# Fitting a minibinder to a plasmid stabilization protein

The target, a plasmid stabilization system protein from Cyanophyceae, offers an exposed strand edge beside a pair of helices bearing hydrophobic and acidic side chains. A 66-residue minibinder covers this surface, pairing its second strand with the edge and laying its first helix across the helices.

Target sequence: MAKNIVFTPEAEDDSDQGYFWYESKKIGLGREFLTAVDACLQRISRNPRIYQTIYKDYRRAVVRRFPYSILYEETTTEVIVYAVFNSRQDPDKWRDRLQ

Starting binder: DVDDLVEVDDDADGGEPRLRIKDIRLFVLYMEFRIALRQEARRQGITVSNRQVVEAFKAFLRALNA

Predicted complex (target, then binder):
């Protein structure tokens, strides 16, 4: 059973920033970026425990085609996305968003 | 019903609300809508909140289903 996905405001902003950066490189690449993020989110939604924890109960999923990762946590009812970050250039971006 | 597809998850601490997507197939459509809306608001010198974006998106979806 797929769980609902909840985005923090920061994770929404991350997705905006990724979109604009790739769209500035090539028309249509921003949508391809969002589509790759979406595919990753669908995998998480169907099986939230597919990726191992990297800090406490937080998990990191790898976005295909782009050097991005999704930091998330599974709750009883939902999956919460805290970050959509460039794992090559800013691998610790999410740390300042957690306790 | 559109409210069954996407909603704002209010933060009791008064911060910006979280976005709950009940149908993940809407993620790309929502994000492109959000991006276009915020670009237009910026051109007009207006700031839009996350709640305003979600409410506008719901109105957009209702118009498509009319």
């Amino acid at each position: 059973m797929a769980k609902n996905i909840v985005f923090t405001p920061e994770a929404e902003d991350d997705s905006d920033q990724g979109y604009f950066w790739y769209e500035s490189k090539k028309i249509g690449l921003g949508r391809e970026f969002l589509t790759a993020v979406d595919a990753c989110l669908q995998r998480i939604s169907r099986n939230p425990r597919i990726y191992q924890t990297i800090y406490k109960d937080y998990r990191r999923a790898v976005v295909r085609r782009f050097p991005y990762s999704i930091l998330y946590e599974e709750t009883t009812t939902e999956v919460i996305v805290y970050a959509v970050f460039n794992s090559r250039q800013d691998p610790d971006k999410w740390r300042d968003r957690l306790q | 019903d559109v409210d069954d597809l996407v909603e704002v998850d209010d933060d009791a601490d008064g911060g910006e609300p979280r976005l709950r997507i009940k149908d993940i197939r809407l993620f790309v459509l929502y994000m492109e809508f959000r991006i276009a809306l915020r670009q237009e608001a910026r051109r007009q010198g207006i700031t839009v909140s996350n709640r305003q974006v979600v409410e506008a998106f719901k109105a957009f979806l209702r118009a498509l289903n009319a």

All structures and binding outcomes here are predictions from modeled interfaces, not measurements. Every edit is made to the binder, and each trial is compared with the best design so far, the incumbent.

## 1. R18→G and N50→S

Q: Binder R18, on the second strand, lies across target V6, F7 and T8, while N50, in the second helix, grazes target P9 and E12. What happens to binding with R18→G and N50→S?

A: It likely falls sharply. G18 only brushes the target, S50 has no lasting contact, and binder L19 loses its packing against target F7. Glycine may both strip away contact surface and loosen the strand, though either edit could be responsible.

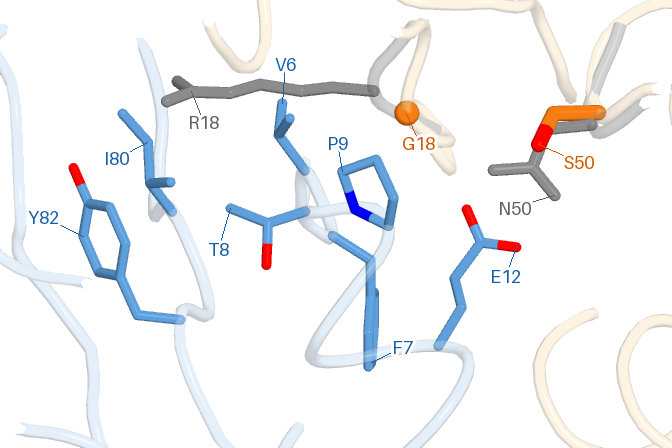
R18→G and N50→S near target V6, F7, T8, P9 and E12, with old side chains gray, new ones orange and target residues blue. Throughout, dashed lines are the polar contacts of just the one model drawn; the text goes by what most predictions agree on, which may be fewer bonds.

## 2. D13→P and I21→L

Q: Binder D13 sits in a loop without steady target contact. I21 makes a backbone hydrogen bond with target I5 and rests against F7. Do D13→P and I21→L bring a gain in affinity?

A: Yes, predicted affinity improves, and both edits enter the incumbent. L21 keeps the same partners and P13 gains none, so the contacts leave this unexplained. Proline might stiffen the loop.

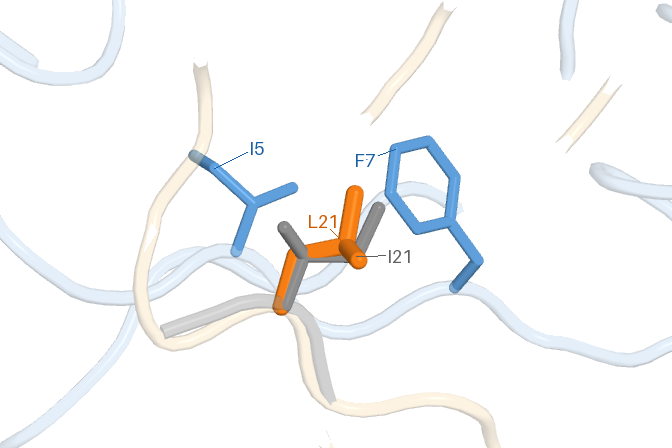
I21→L beside target I5 and F7.

## 3. L19→Y and E32→Y

Q: Binder L19 pairs its backbone with target F7 and touches F7 and E12. E32, in the first helix, forms a salt bridge with target R31. Is the L19→Y, E32→Y variant predicted to improve on the incumbent?

A: No, it is a large step backward, with no reliable bound arrangement. A ring may crowd the strand pairing, or the lost charge may matter.

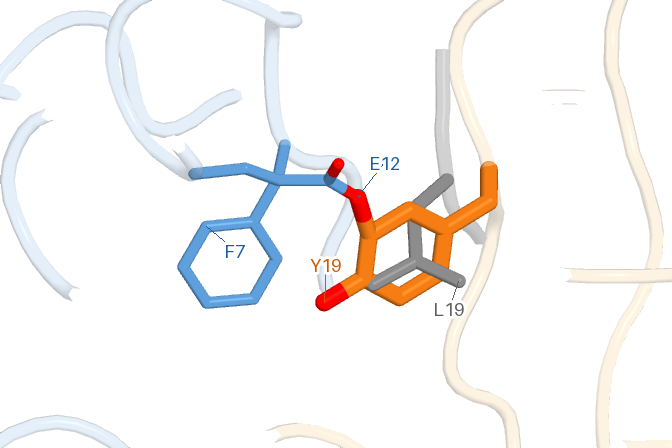
L19→Y beside target F7 and E12.

## 4. M31→Y

Q: Binder M31 reaches from the first helix to target S15, D16 and L34. Would the M31→Y variant make a better hit?

A: No, it is a predicted setback. Y31 keeps S15 and L34 but trades D16 for E12, and binder R38 loses its salt bridge to target D13. A broad, rigid ring probably fits this space poorly.

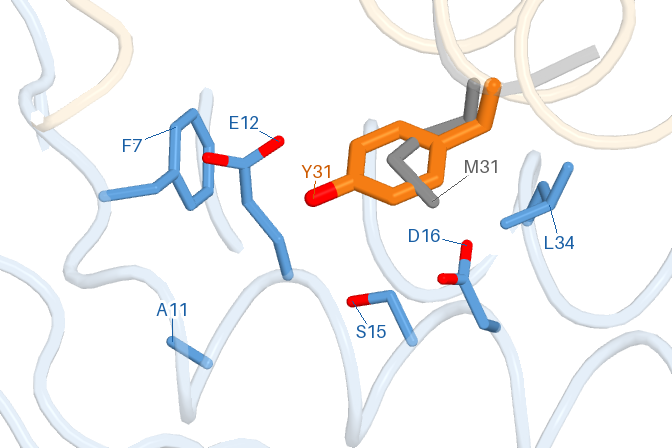
M31→Y among target E12, S15, D16 and L34.

## 5. I24→N and Y30→N

Q: In the binder's first helix, I24 nestles against target I5, L41 and Q42, and Y30 hydrogen-bonds to target E12. Do I24→N and Y30→N affect binding?

A: They seem to: predicted binding weakens greatly, and the model cannot place the binder with confidence. Asparagine plausibly suits the greasy pocket at 24 badly and falls short of E12 from 30.

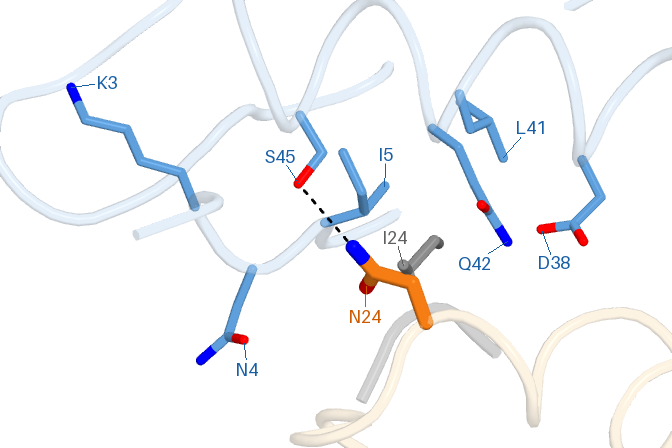
I24→N near target I5, L41 and Q42.

## 6. R42→A

Q: Binder R42, late in the first helix, has no steady target partner. What is the expected outcome of R42→A?

A: Probably unchanged binding, so R42 stays. A42 is equally uninvolved. Binder R38 loses its salt bridges to target D13 and D16, suggesting that these are dispensable.

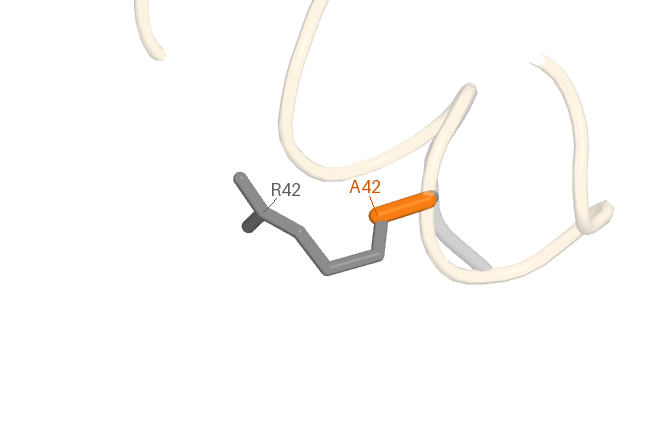
R42→A, with no target residue near enough to show.

## 7. F27→M

Q: Binder F27, in the first helix, sits among target F7, L34, V37, D38 and L41. What happens to binding with F27→M?

A: It likely goes down. M27 loses L34, and binder M31 shifts toward target F7, away from S15 and D16. The ring seems to fill this hydrophobic hollow better than a slender chain.

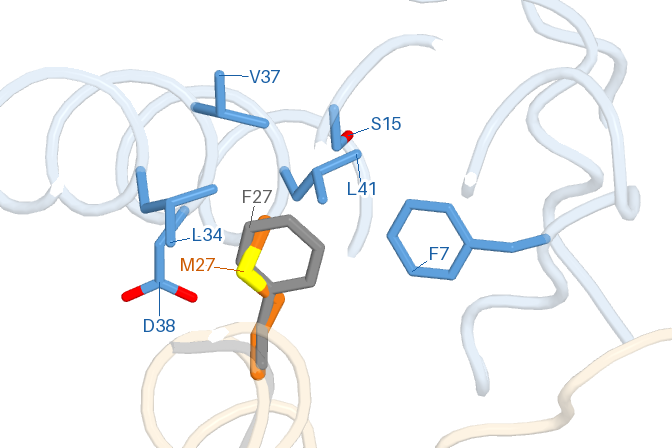
F27→M among target F7, L34, V37, D38 and L41.

## 8. R18→I

Q: Binder R18 spans target V6, F7 and T8. Is R18→I a gain-of-affinity substitution?

A: No, it greatly reduces predicted affinity. I18 reaches only V6. Isoleucine generally suits strands, so the missing ingredient is probably arginine's length, and perhaps its charge.

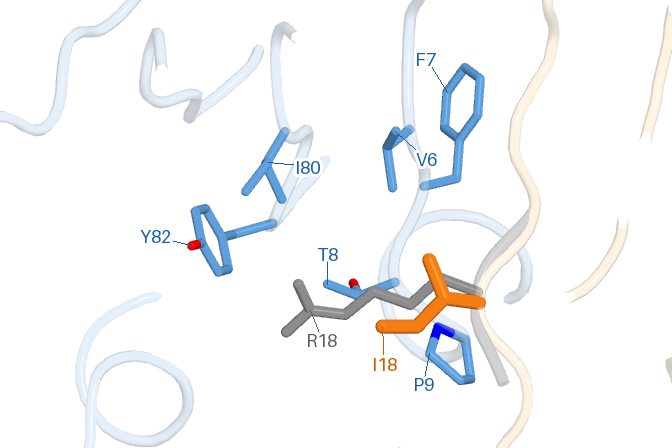
R18→I beside target V6, F7 and T8.

## 9. I24→F

Q: Binder I24 tucks against target I5, L41 and Q42. Is I24→F predicted to improve on the incumbent?

A: No, it is a step backward. F24 retains only Q42, losing its hydrophobic partners. The ring appears too large for the pocket.

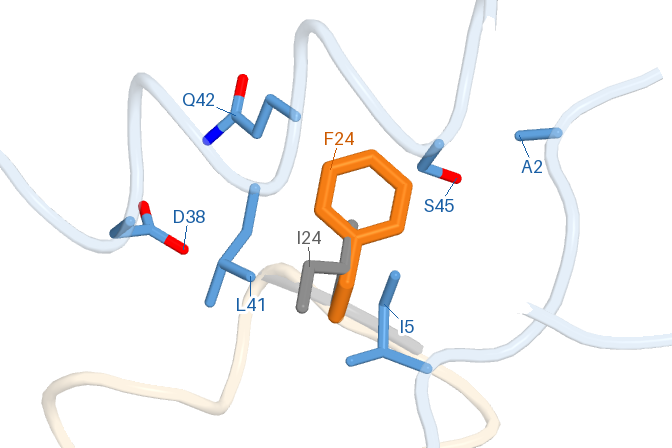
I24→F near target I5, L41 and Q42.

## 10. V54→I

Q: Binder V54, in the second helix, makes no lasting target contact. Would adopting V54→I improve the hit?

A: Yes, it is a predicted improvement and joins the incumbent. I54 also stays clear of the target, but binder N50 now rests on target P9 and hydrogen-bonds to E12. The extra carbon may adjust internal packing and bring this helix into position.

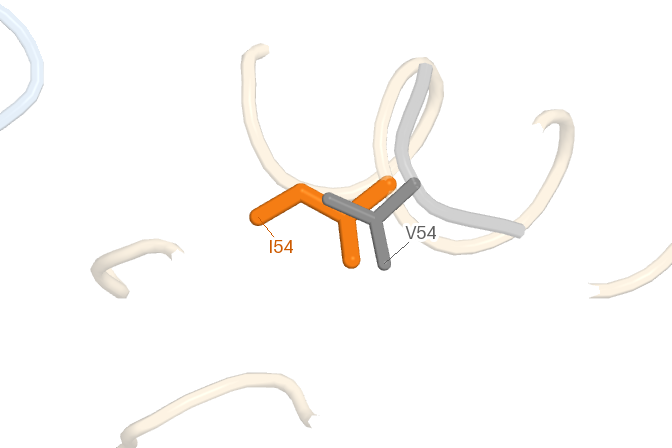
V54→I, with no target residue near enough to show.

## 11. I24→L and Q44→N

Q: Binder I24 now touches target F7 as well as I5, L41 and Q42. Q44, far along the same helix, has no steady partner. Do I24→L and Q44→N affect binding?

A: They don't appear to in the model, and neither is kept. L24 holds all but F7, and N44 remains uninvolved. An aliphatic side chain of the same size seems acceptable here.

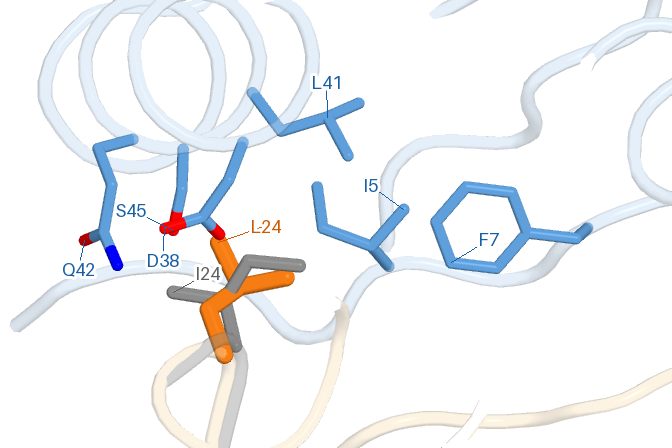
I24→L near target I5, F7, L41 and Q42.

## 12. L21→A and Q39→N

Q: Binder L21 pairs with target I5 and covers F7, while Q39, in the first helix, leans on target F20. What is the expected outcome of L21→A with Q39→N?

A: Probably much diminished binding. N39 still meets F20, and A21 keeps its backbone bond, but both A21 and binder L19 lose their packing against target F7. Uncovering that ring is the likelier cause, though the edits are not separated.

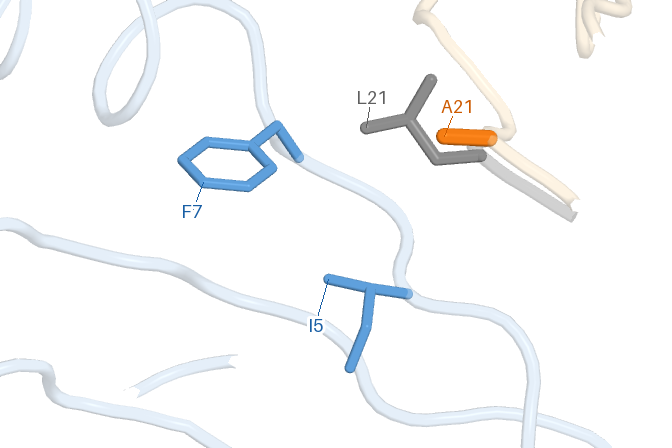
L21→A beside target I5 and F7.

## 13. E7→S and D11→S

Q: Binder E7, in the first strand, and D11, in the following loop, lack steady target contacts. What happens to binding with E7→S and D11→S?

A: It likely goes up, and both are carried forward. Neither serine engages the target, so direct contacts offer no explanation. Shedding negative charge may ease repulsion from the target's acidic residues.

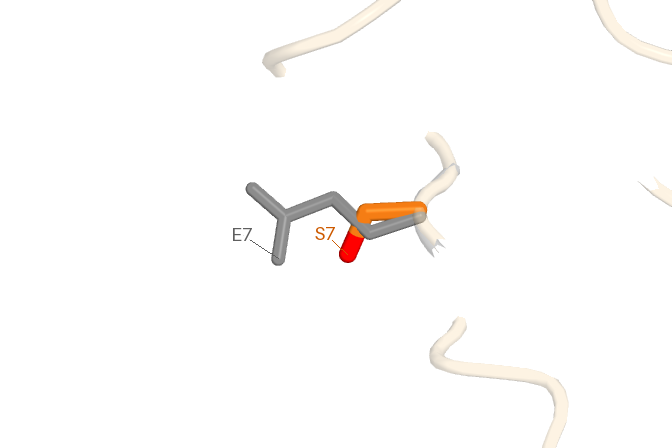
E7→S, with no target residue near enough to show.

## 14. R18→V and I24→Y

Q: Binder R18 covers target V6, F7 and T8, and I24 meets target I5, F7, L41 and Q42. Do R18→V and I24→Y bring a gain in affinity?

A: No, predicted affinity drops steeply. V18 touches only V6, Y24 touches only Q42 and S45, and binder N50 loses target P9 and E12. The edits echo trials 8 and 9, suggesting too little reach at 18 and too much bulk at 24.

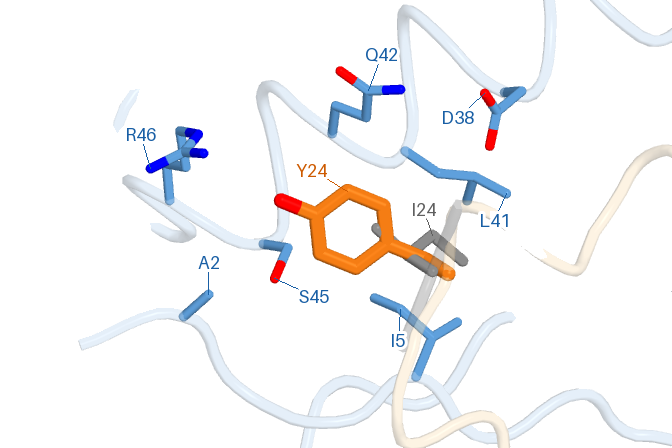
I24→Y near target I5, L41, Q42 and S45.

## 15. L19→H and R20→N

Q: Binder L19 sits against target F7 and E12. Its strand neighbor R20 lies over target N4 and V6 and forms a salt bridge with E78. Are L19→H and R20→N predicted to improve on the incumbent?

A: No, they are a large step backward. H19 keeps the backbone pairing and hydrogen-bonds to E12 but stops packing against F7. N20 loses E78, and binder R18 takes over that salt bridge, leaving target F7 and T8. The new polar contacts apparently cannot repay the lost packing.

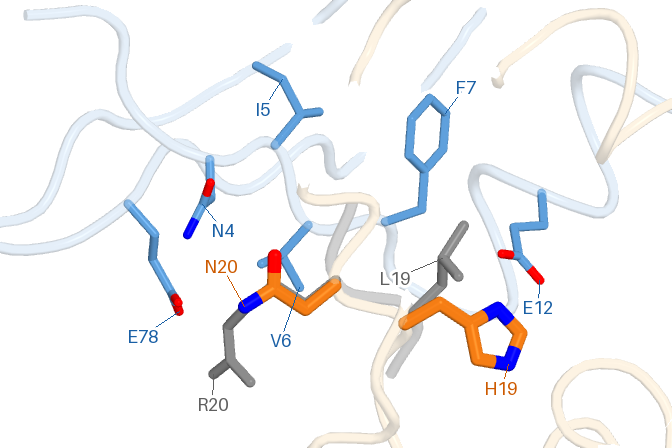
L19→H and R20→N near target V6, F7, E12 and E78.

## 16. M31→I and I35→A

Q: Binder M31 touches target S15, D16 and L34, and I35, a turn along, touches target D16, Y19 and F20. Would M31→I with I35→A improve the hit?

A: No, it is predicted to be a lateral change, and the incumbent stands. I31 keeps methionine's partners, and A35 still meets Y19 and F20. This stretch seems to tolerate compact nonpolar residues, although the edits could offset each other.

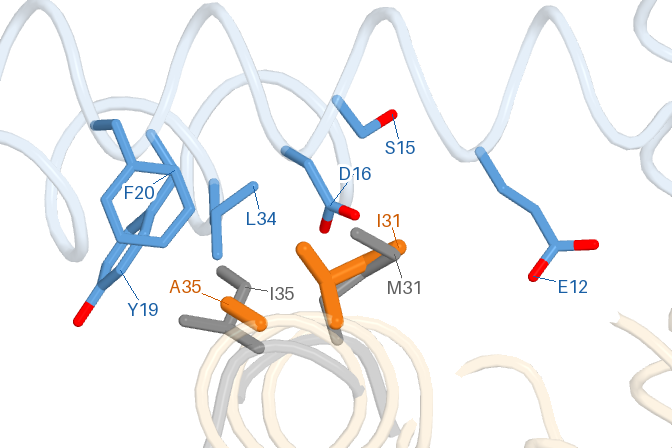
M31→I and I35→A near target S15, D16, Y19, F20 and L34.

## 17. Y30→H

Q: Binder Y30 rests against target E12 and hydrogen-bonds to it. Does Y30→H affect binding?

A: It doesn't appear to in the model, so Y30 stays. H30 preserves the hydrogen bond, suggesting that either ring can serve as the donor.

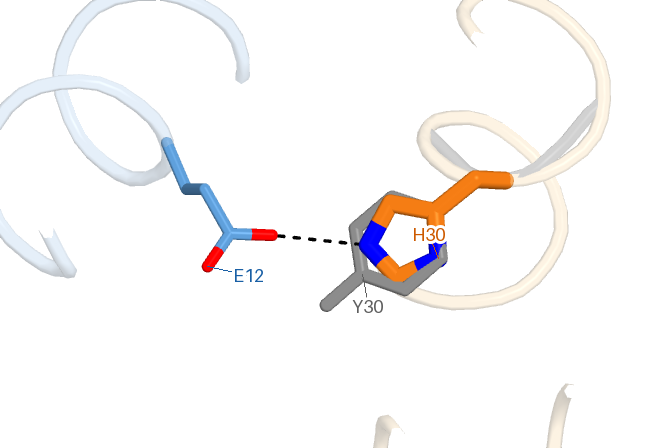
Y30→H beside target E12.

## 18. R34→I and R38→H

Q: In the binder's first helix, R34 forms salt bridges with target E12, D13 and D16, and R38 with D13. What is the expected outcome of R34→I with R38→H?

A: Probably diminished binding. I34 merely grazes E12 and H38 grazes D16, leaving the acidic patch without its salt bridges. Since R38's bridges seem dispensable in trial 6, R34 is plausibly the greater loss.

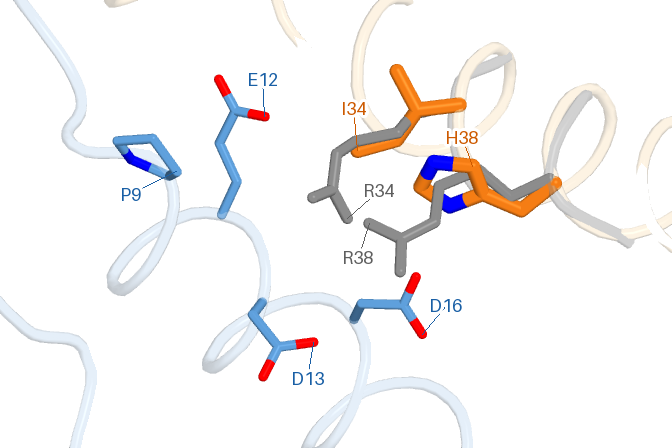
R34→I and R38→H facing target E12, D13 and D16.

## What this target wants

The best design carries E7→S, D11→S, D13→P, I21→L and V54→I. It is predicted to bind far better than the start, with a confidently modeled interface.

Final binder: DVDDLVSVDDSAPGGEPRLRLKDIRLFVLYMEFRIALRQEARRQGITVSNRQVIEAFKAFLRALNA

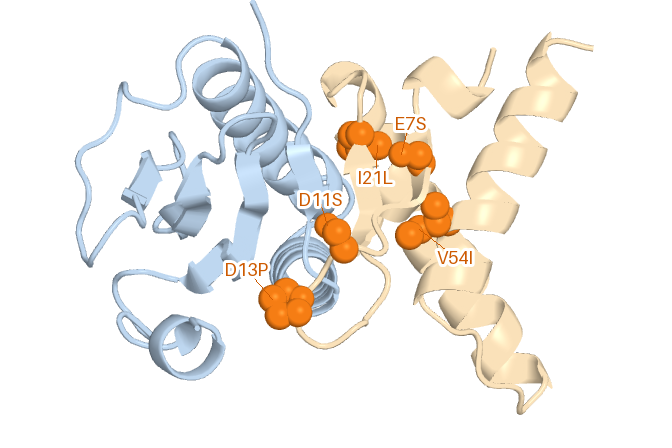
The final complex, with the target pale blue, the binder pale orange and side chains that differ from the start as orange spheres.

Along the target's strand edge, the predictions favor backbone pairing from binder positions 19 and 21, with leucines covering target F7. They favor a long arginine at 18 and, less certainly, another at 20 facing target E78.

On the binder's first helix, they favor isoleucine or leucine at 24, phenylalanine at 27 and methionine or perhaps isoleucine at 31, covering the hydrophobic surface of target I5, F7, L34, V37 and L41. The target's acidic E12, D13 and D16 appear best met by a hydrogen-bonding ring at 30 and arginine at 34. Away from direct contact, the predictions favor isoleucine at 54 and fewer acidic residues in the binder's first strand and loop.

They disfavor short side chains at 18 and aromatic rings at 24 or 31. On the evidence of paired edits alone, they also warn against polar rings at 19, alanine at 21, asparagine at 24 and removing the arginines that face the acidic patch.